# A nanobody interface on a DUF5085 family protein

The target is a DUF5085 family protein from Cohnella: MKEVNGIAQLGEIIDYKNKITELILSDADLCKALYYSENNFLDQPEISDSALLLYSKVFPYLFVPKVETVPSTFLTVSAGGYSKVHDVYHSGLIIIRIFTHRDLHRTSYEYTRTDYVMRKMDGFLSNAKGFGIGRLQFNEMNPLTVNEDYQGVYLQYKCVDFN

The starting binder is a nanobody (VHH): QVQLVESGGGLVQPGGSLRLSCAASGFTLRKVIMSWVRQAPGEGFEWVSSIFRTGGTFDGDSAKGRFTTSRDDAKNTLYLQMSNLQPEDTGVYYCATTRIRNGLPQYGSWGQGTQVTVSS

Predicted starting complex, target first:
Amino acid sequence: MKEVNGIAQLGEIIDYKNKITELILSDADLCKALYYSENNFLDQPEISDSALLLYSKVFPYLFVPKVETVPSTFLTVSAGGYSKVHDVYHSGLIIIRIFTHRDLHRTSYEYTRTDYVMRKMDGFLSNAKGFGIGRLQFNEMNPLTVNEDYQGVYLQYKCVDFN
Amino acid sequence: QVQLVESGGGLVQPGGSLRLSCAASGFTLRKVIMSWVRQAPGEGFEWVSSIFRTGGTFDGDSAKGRFTTSRDDAKNTLYLQMSNLQPEDTGVYYCATTRIRNGLPQYGSWGQGTQVTVSS
């Protein structure tokens, strides 16, 4: 269980990114948090076509907004953390970045928009058994500053499916 | 009117194969998440697999390596190809429309189910 084949893990990471992106776009309340700028986003109507969020709010790569970008909350899914550990094995990570425009953090709820999105992401990634995503093991969470206008967090999960 | 009709169940020997079908009408399968769910005698429902709008699939532990979910968009039909069947796979298999809430599947419309029996 300690050995990781870089080729097999690379293909698995790509598959995980795709599956995680699909899950994000399929969660109605998470999509509301990304789509609506209103501070009471959960009270807004369900989005009829969440595919609109792909490459506009949800990015399967390291997106960075430009100055003229409409204030939003963004969610990126990327891979990283390939490393050699004692020359024995390599590991890989799924990296989730959640960052929100400075004007959109405050909500009508008892939590920030970034905290809401983070809780939703951790909830289904930590409990991925409910939907058959392999085993993703929580690794770390830290604050993230993208630029003066965008702050948030990143989450890292290890891919632990080595059978 | 949304309608789902499962078929293809039957009696099969251990190690055998079976292909289940789920014909959909009243909506386009490609536009929703679809799931296969089964119920063994005297047990609750067990999620088997799901296929997302993009064609990507998610499989439960019981299905990994043995079952393949697919979709024929032209026929608006969902399939479950089962191989290496064992007695514990016996049960009624349903297809269902699926939405994701709080990271968990919520099932909407269901078919009537099709019986799969694996015995020697």
């Amino acid at each position: 269980m300690k050995e990781v084949n870089g080729i097999a893990q690379l293909g698995e990471i790509i598959d995980y990114k795709n599956k995680i992106t699909e899950l994000i776009l399929s969660d109605a309340d998470l999509c509301k948090a990304l789509y609506y700028s209103e501070n009471n986003f959960l009270d807004q109507p369900e989005i009829s076509d969440s595919a609109l969020l792909l490459y506009s709010k949800v990015f399967p790569y390291l997106f960075v907004p430009k100055v003229e970008t409409v204030p939003s909350t963004f969610l990126t899914v990327s891979a990283g953390g390939y490393s050699k550990v004692h020359d024995v094995y390599h590991s890989g990570l799924i990296i989730i970045r959640i960052f929100t425009h400075r004007d959109l953090h405050r909500t009508s709820y008892e939590y920030t928009r970034t905290d809401y999105v983070m809780r939703k992401m951790d909830g289904f990634l930590s409990n991925a058994k409910g939907f058959g995503i392999g085993r993703l093991q929580f690794n770390e969470m830290n604050p993230l500053t993208v630029n003066e206008d965008y702050q948030g967090v990143y989450l890292q999960y290890k891919c632990v499916d080595f059978n | 009117q949304v309608q789902l009709v499962e078929s293809g169940g039957g009696l099969v020997q251990p190690g055998g194969s079976l292909r289940l079908s789920c014909a959909a009408s009243g909506f386009t399968l490609r536009k929703v998440i679809m799931s296969w769910v089964r119920q063994a005698p005297g047990e609750g429902f067990e999620w088997v697999s799901s296929i997302f709008r993009t064609g990507g699939t998610f499989d439960g532990d019981s299905a990994k390596g043995r079952f393949t979910t697919s979709r024929d968009d032209a026929k608006n039909t969902l399939y479950l190809q089962m191989s290496n069947l064992q007695p514990e796979d016996t049960g009624v298999y349903y297809c269902a429309t699926t939405r994701i809430r709080n990271g968990l599947p919520q099932y909407g419309s269901w078919g009537q189910g099709t019986q799969v029996t694996v015995s020697s």

The site is mostly helical. It includes the target's nonpolar L23, F124 and F131 and its charged K19, E22, D29 and K120, with D27, E46, D49 and I133 in nearby loops. Numbering is sequential along each chain and follows no antibody scheme. Every complex here is a computer model, so structures and outcomes alike are predicted rather than measured.

## The CDR3 tip beside target D27

Step 1 is N102D. Binder N102 hydrogen-bonds to target K120 and makes a backbone hydrogen bond with target D27. With N102D, the binder's predicted hold on the target tightens. Aspartate keeps the D27 bond and forms a salt bridge with K120, which probably outweighs the loss of binder R101's bridge to target E46. This becomes the running best.

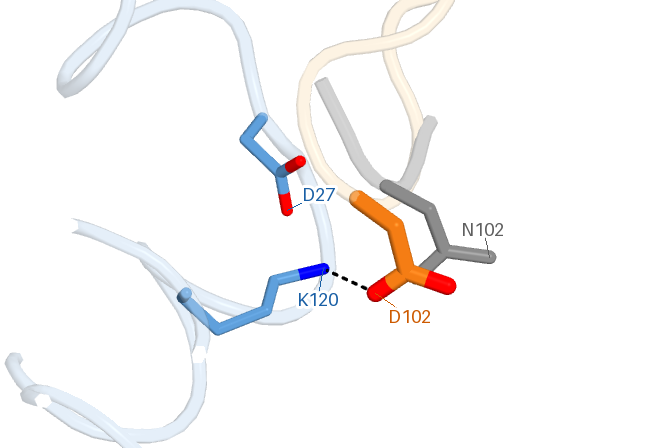
N102D beside target D27 and K120, with the old side chain gray, the new one orange and target residues blue. The close-ups each come from a single predicted structure, whose polar contacts are dashed; the text counts only contacts that most of the models share.

Step 2 is G103L, at a binder glycine whose backbone hydrogen-bonds to that of target F131. In the event of G103L, affinity will probably fall sharply. The model finds no reliable docking arrangement. A branched, wholly nonpolar side chain may fit poorly so near target D27 and K120. Glycine stays.

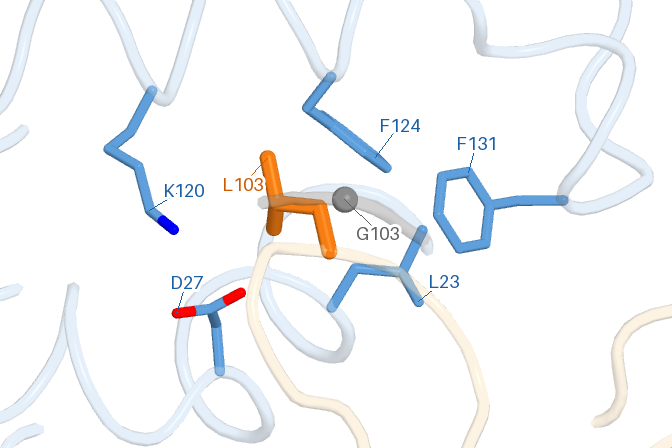
G103L among target L23, D27, K120, F124 and F131.

Step 3, D102S, replaces the binder aspartate paired with target K120. Introduce D102S and what you get is no real shift in predicted binding. Serine keeps the backbone bond to target D27 and hydrogen-bonds to target D29, while binder R101 regains target E46 and binder T57 and I100 add backbone bonds. These gains seem to offset the lost K120 bridge. D102 is retained.

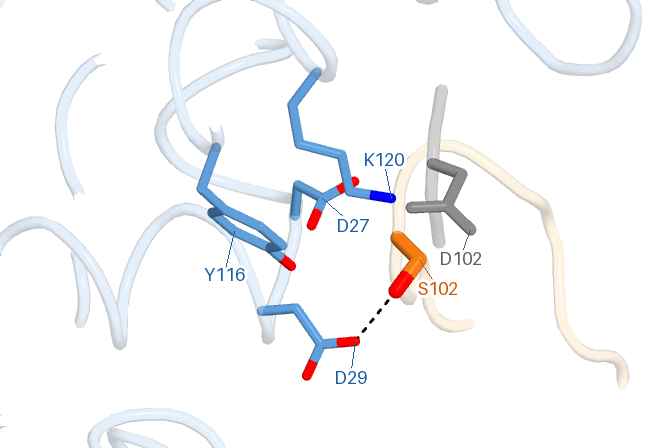
D102S with target D27, D29, Y116 and K120.

## CDR2 and CDR3 around target E22 and F131

Step 4 is F58Y/T98I/D102L/L104F. Binder F58 lies against target K19, L23, F131 and I133, and D102 pairs with target K120. Binder T98 has no lasting contact, while L104 grazes the stretch around target F131. Modeling suggests that, upon these substitutions, the binder loses much of its affinity. No dependable complex emerges. A buried hydroxyl at 58 or the lost charge at 102 could be responsible, but neither is tested alone. The set is dropped.

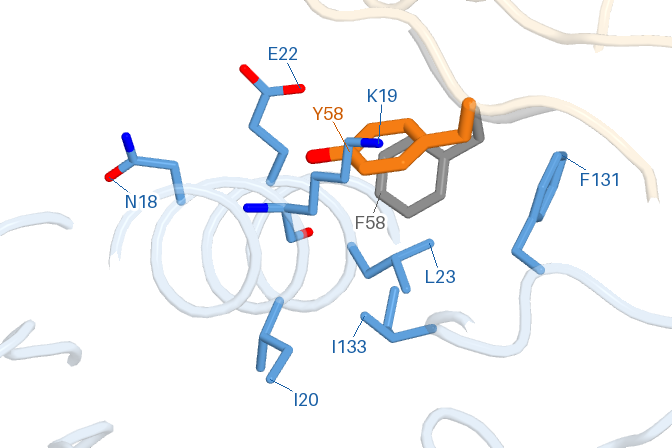
F58Y laid onto the earlier design's pose, near target K19, L23, F131 and I133.

Step 5 is T54K, at a CDR2 threonine that hydrogen-bonds to target E22. Computed for T54K: essentially unaltered binding. Lysine only brushes E22, so an opposite charge nearby does not guarantee a salt bridge. A new backbone bond from binder T57 to target K19 may compensate for the lost hydrogen bond. T54 stays.

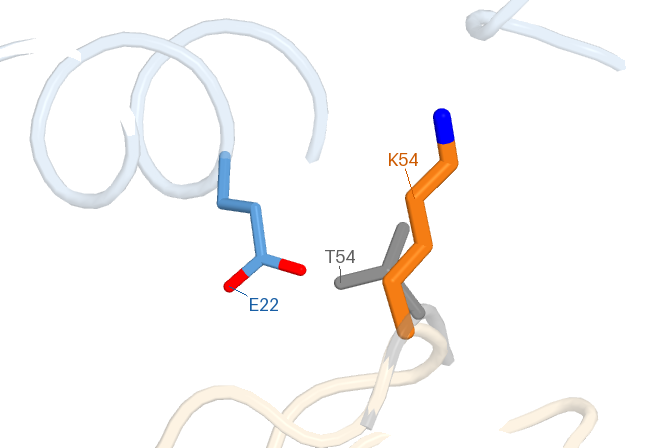
T54K next to target E22.

Step 6 is S50N, where the binder's serine rests against target F131. Predicted binding by the S50N variant trails that of the running best by far, and its placement on the target becomes uncertain. The larger amide may crowd the ring or be buried without hydrogen-bond partners. Serine is kept.

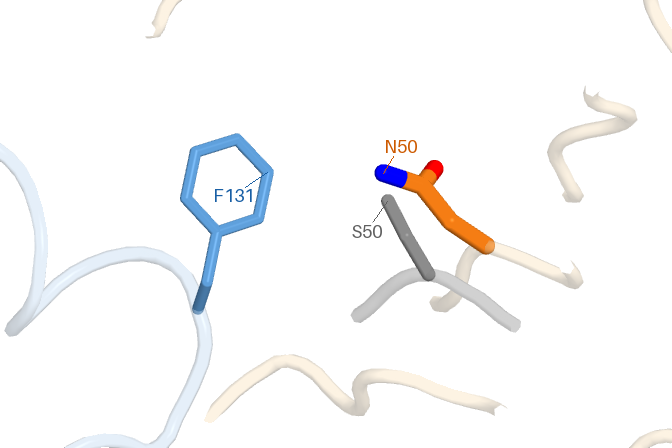
S50N facing target F131.

Step 7 is G56L/R99G/D102N/Q106R. Binder G56 skims target E22, R99 and D102 form salt bridges with target E46 and K120, and Q106 has no regular partner. With these substitutions, the binder's modeled hold loosens greatly, leaving no trustworthy pose. Giving up both bridges while making CDR3 more flexible is a plausible cause, though the effects cannot be separated. None is carried forward.

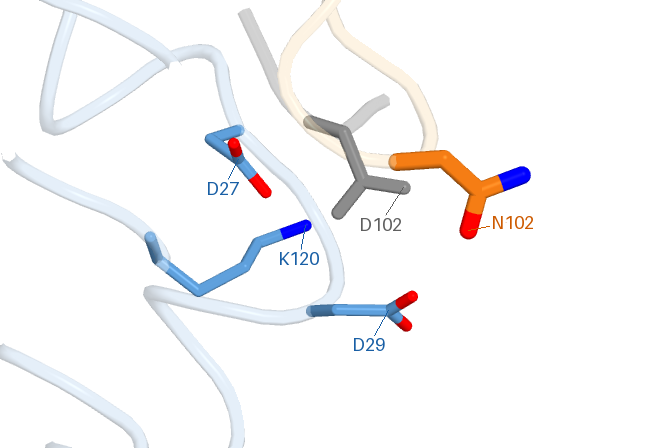
D102N near target D27, D29 and K120.

Step 8 is P105Y, at a CDR3 proline lying against target F131. In the event of P105Y, affinity will probably stay put. Tyrosine also meets F131, and binder D61 gains a salt bridge to target K129, but binder D102 loses its backbone bond to target D27. The changes appear to cancel, and proline remains.

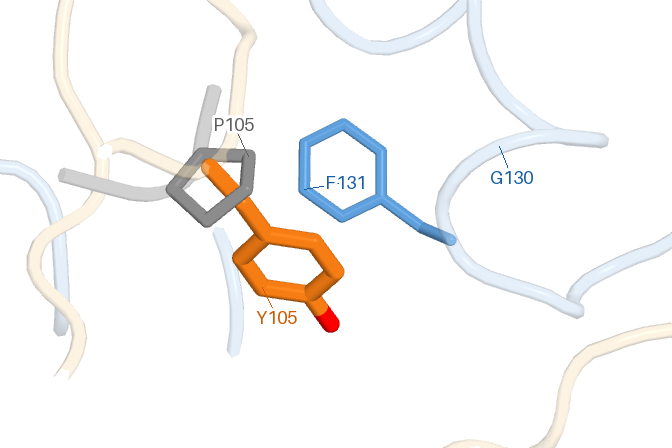
P105Y beside target G130 and F131.

Step 9 is G56I/R99K/I100L/G103Q. Binder G56 has little contact with target E22, R99 pairs with target E46, I100 leans on target S26 and F131, and G103 bonds to the F131 backbone. Introduce this set and what you get is an improvement in predicted binding.

Binder I56 now packs against target N18 and K19, while K99 only grazes E46. Binder L100 extends its packing to target D27 and bonds backbone to backbone with target A28. Binder Q103 keeps the F131 bond, adds a backbone bond with D27 and lies against target G123 and F124. Position 103 can therefore hold a side chain, and glutamine's unbranched stem and polar tip may suit it better than leucine. The broader packing probably explains the gain, but credit belongs to the whole set, which becomes the running best.

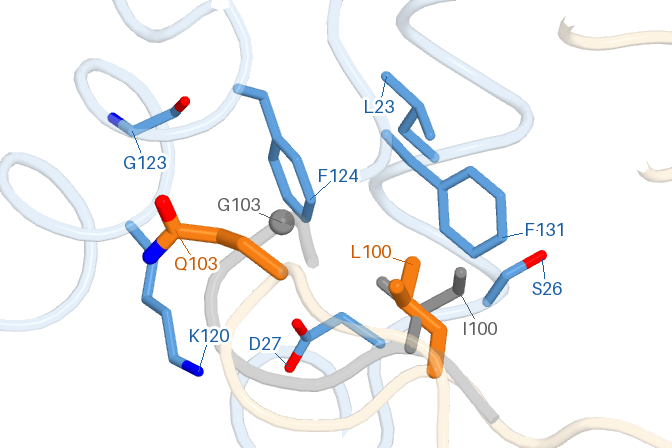
G103Q and I100L among target L23, S26, D27, K120, G123, F124 and F131.

Step 10, P105L, returns to the binder proline on target F131. Modeling suggests that, upon P105L, the binder gains a great deal of affinity. Yet leucine makes no persistent target contact. Binder I56 and F58 gain packing on target E22, and F58 on target I133, while binder S50, F52 and Q103 lose contacts with F131. These shifts do not readily explain so large a gain. CDR3 may settle differently, although tyrosine showed that removing proline is not sufficient in the earlier design. L105 joins the running best.

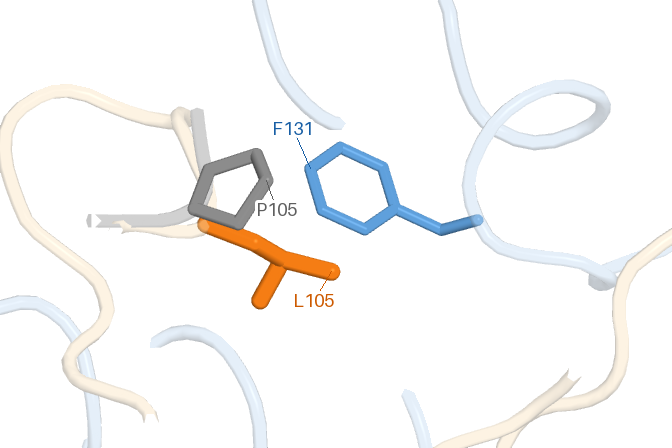
P105L near target F131.

## The charged rim at target D29, E46 and D49

Step 11 is I56V/D59I/R101Y/D102I. Binder I56 covers target K19 and E22, and D59 lightly touches target F131 and G132. Binder R101 forms salt bridges with target D29 and E46, despite the like charge of target K32 nearby, and D102 pairs with target K120. Computed for this set: much weaker binding.

Binder V56 reaches only E22, I59 remains peripheral, and Y101 and I102 make no stable contact. Binder L100 and Q103 also lose their backbone bonds with target A28 and D27. The CDR3 tip probably needs polar partners for this rim, though the CDR2 changes may contribute. The running best stands.

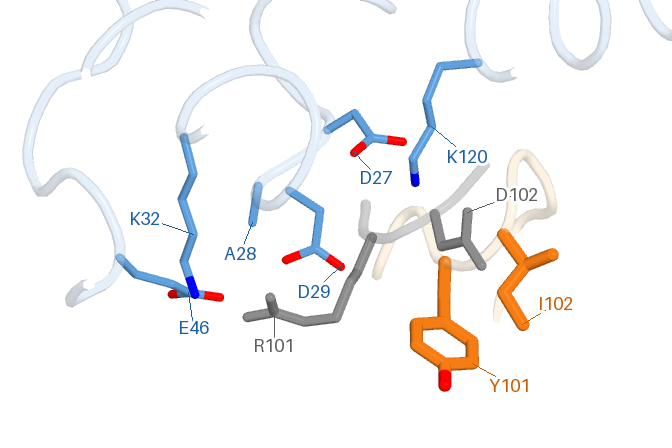
R101Y and D102I with target D27, A28, D29, K32, E46 and K120.

Step 12 is R53Y/T57L/R101A/D102Y. Binder R53 pairs with target D49, T57 skims target K19, and R101 and D102 hold the bridges just described. Predicted binding by this variant falls far behind that of the running best. Binder Y53 trades its bridge for packing on target S26, L57 still only skims K19, and A101 and Y102 disengage. The same neighboring backbone bonds vanish, suggesting again that the charged pair helps seat the loop, though losing R53 may also matter. The set is discarded.

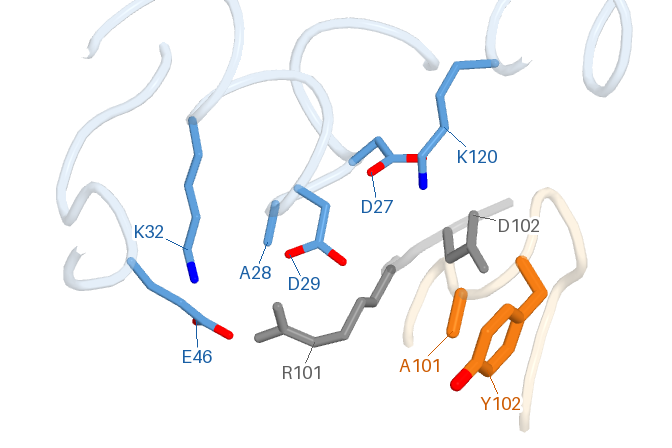
R101A and D102Y with target D27, A28, D29, K32, E46 and K120.

## The helical face around target L23

Step 13 is I33L/F52P/R53H/D59S. Binder F52 covers target E22, L23 and S26, and R53 bridges to target D49. Binder I33 and D59 make glancing contact with target S26 and F131, respectively. With this set, the binder's predicted hold loosens severely, and no convincing pose is found. Proline removes a broad ring and may distort CDR2, while histidine is shorter than arginine and usually neutral. Either could contribute, and none of the set is kept.

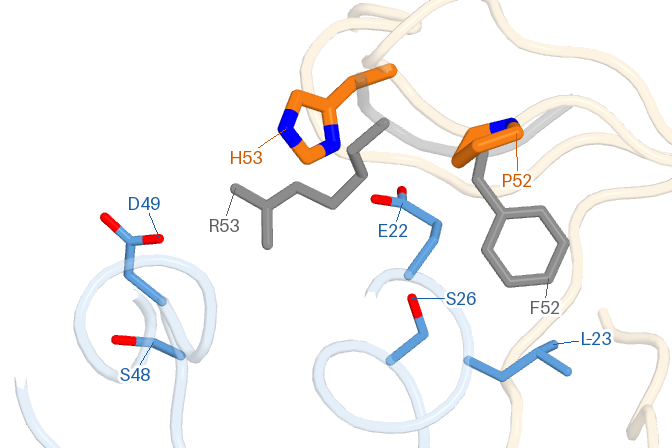
F52P and R53H laid onto the earlier design's pose, near target E22, L23, S26, S48 and D49.

Step 14, F52Y, adds a hydroxyl to the binder ring on target E22, L23 and S26. In the event of F52Y, affinity is expected to stay about the same. Tyrosine covers the same residues, although binder K64 loses its hydrogen bond to target G132 and binder L100 its contact with target F131. The shared ring seems to do the work, and F52 stays.

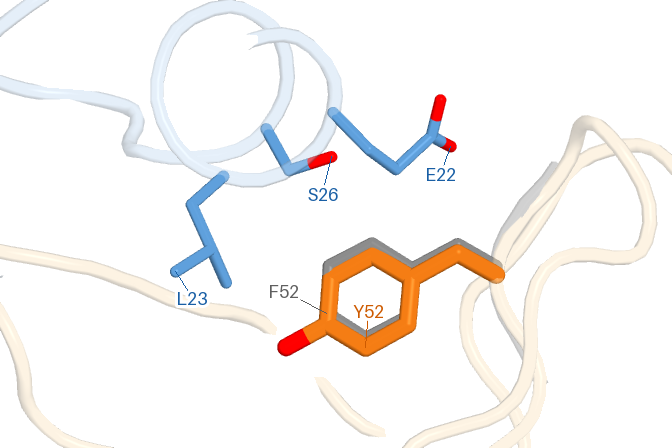
F52Y against target E22, L23 and S26.

Step 15 is L100N. Binder L100 nestles among target L23, S26, D27, F124 and F131 and bonds to the backbone of target A28. Introduce L100N and what you get is a steep decline in predicted binding. Asparagine hydrogen-bonds to target S26 and the L23 backbone but keeps packing only on S26, and binder R101 loses its packing on target A28 and D29. The new hydrogen bonds apparently cannot replace the burial of a nonpolar side chain. Leucine is retained.

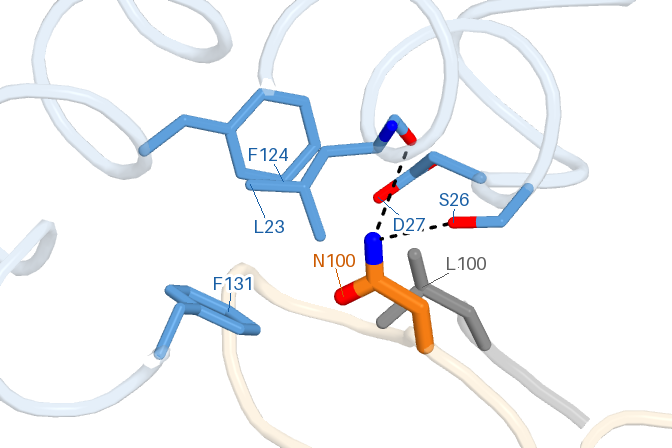
L100N among target L23, S26, D27, F124 and F131.

Step 16 is F58K. The binder's ring spans target K19, E22, L23, F131 and I133. Modeling suggests that, upon F58K, the binder loses much of its affinity, with no well-defined complex remaining. Lysine probably covers this nonpolar patch poorly and brings a positive charge close to target K19. F58 stays.

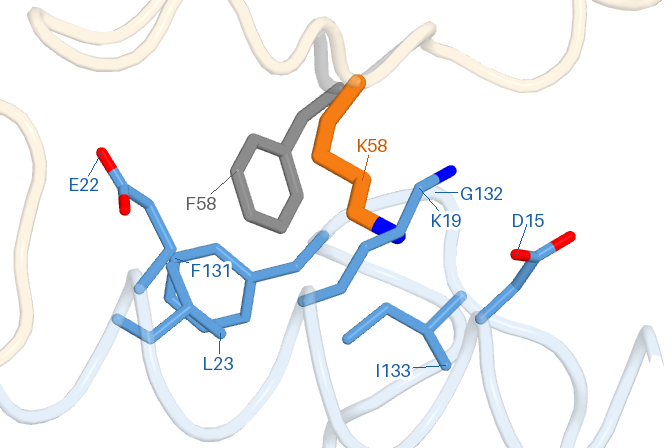
F58K laid onto the earlier design's pose, near target K19, E22, L23, F131 and I133.

## What this target wants from a binder

The overall best comes from step 10. It carries G56I/R99K/I100L/N102D/G103Q/P105L and is predicted, with a confidently modeled interface, to bind far better than the start.

Its sequence is: QVQLVESGGGLVQPGGSLRLSCAASGFTLRKVIMSWVRQAPGEGFEWVSSIFRTGITFDGDSAKGRFTTSRDDAKNTLYLQMSNLQPEDTGVYYCATTKLRDQLLQYGSWGQGTQVTVSS

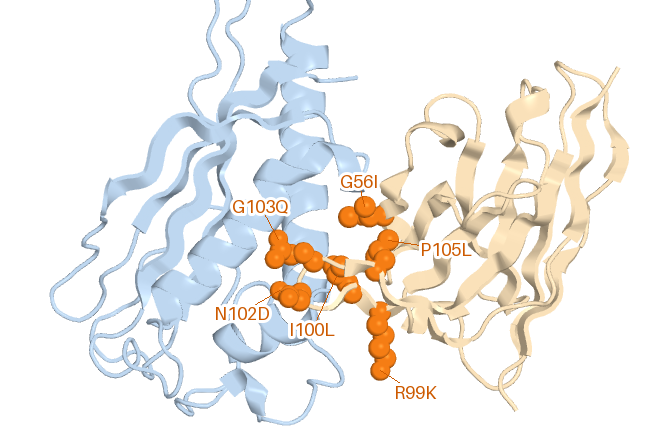
The whole final complex, with the target pale blue, the binder pale orange and side chains that differ from the start as orange spheres.

The predictions favor nonpolar cover for target L23, F124, F131 and I133, supplied by binder F58 and L100, with W47 on F131. Along target K19 to S26, they favor an aromatic ring at binder 52, either phenylalanine or tyrosine, supported by T54 and I56. Leucine is preferred at 105, for reasons the contacts leave unclear.

At the rim, the favored design matches charges: binder R53 to target D49, R101 to D29 and E46, and D102 to K120. Serine also serves at 102 in an earlier design. Binder Q103 adds packing and polar bonds, although its value, like that of I56, R53 and R101, is never isolated.

The predictions argue against lysine at binder 58, asparagine at 50 or 100, and leucine at 103. They also disfavor every combination tried that puts a bulky hydrophobic residue at 102 or removes the arginine at 53 or 101.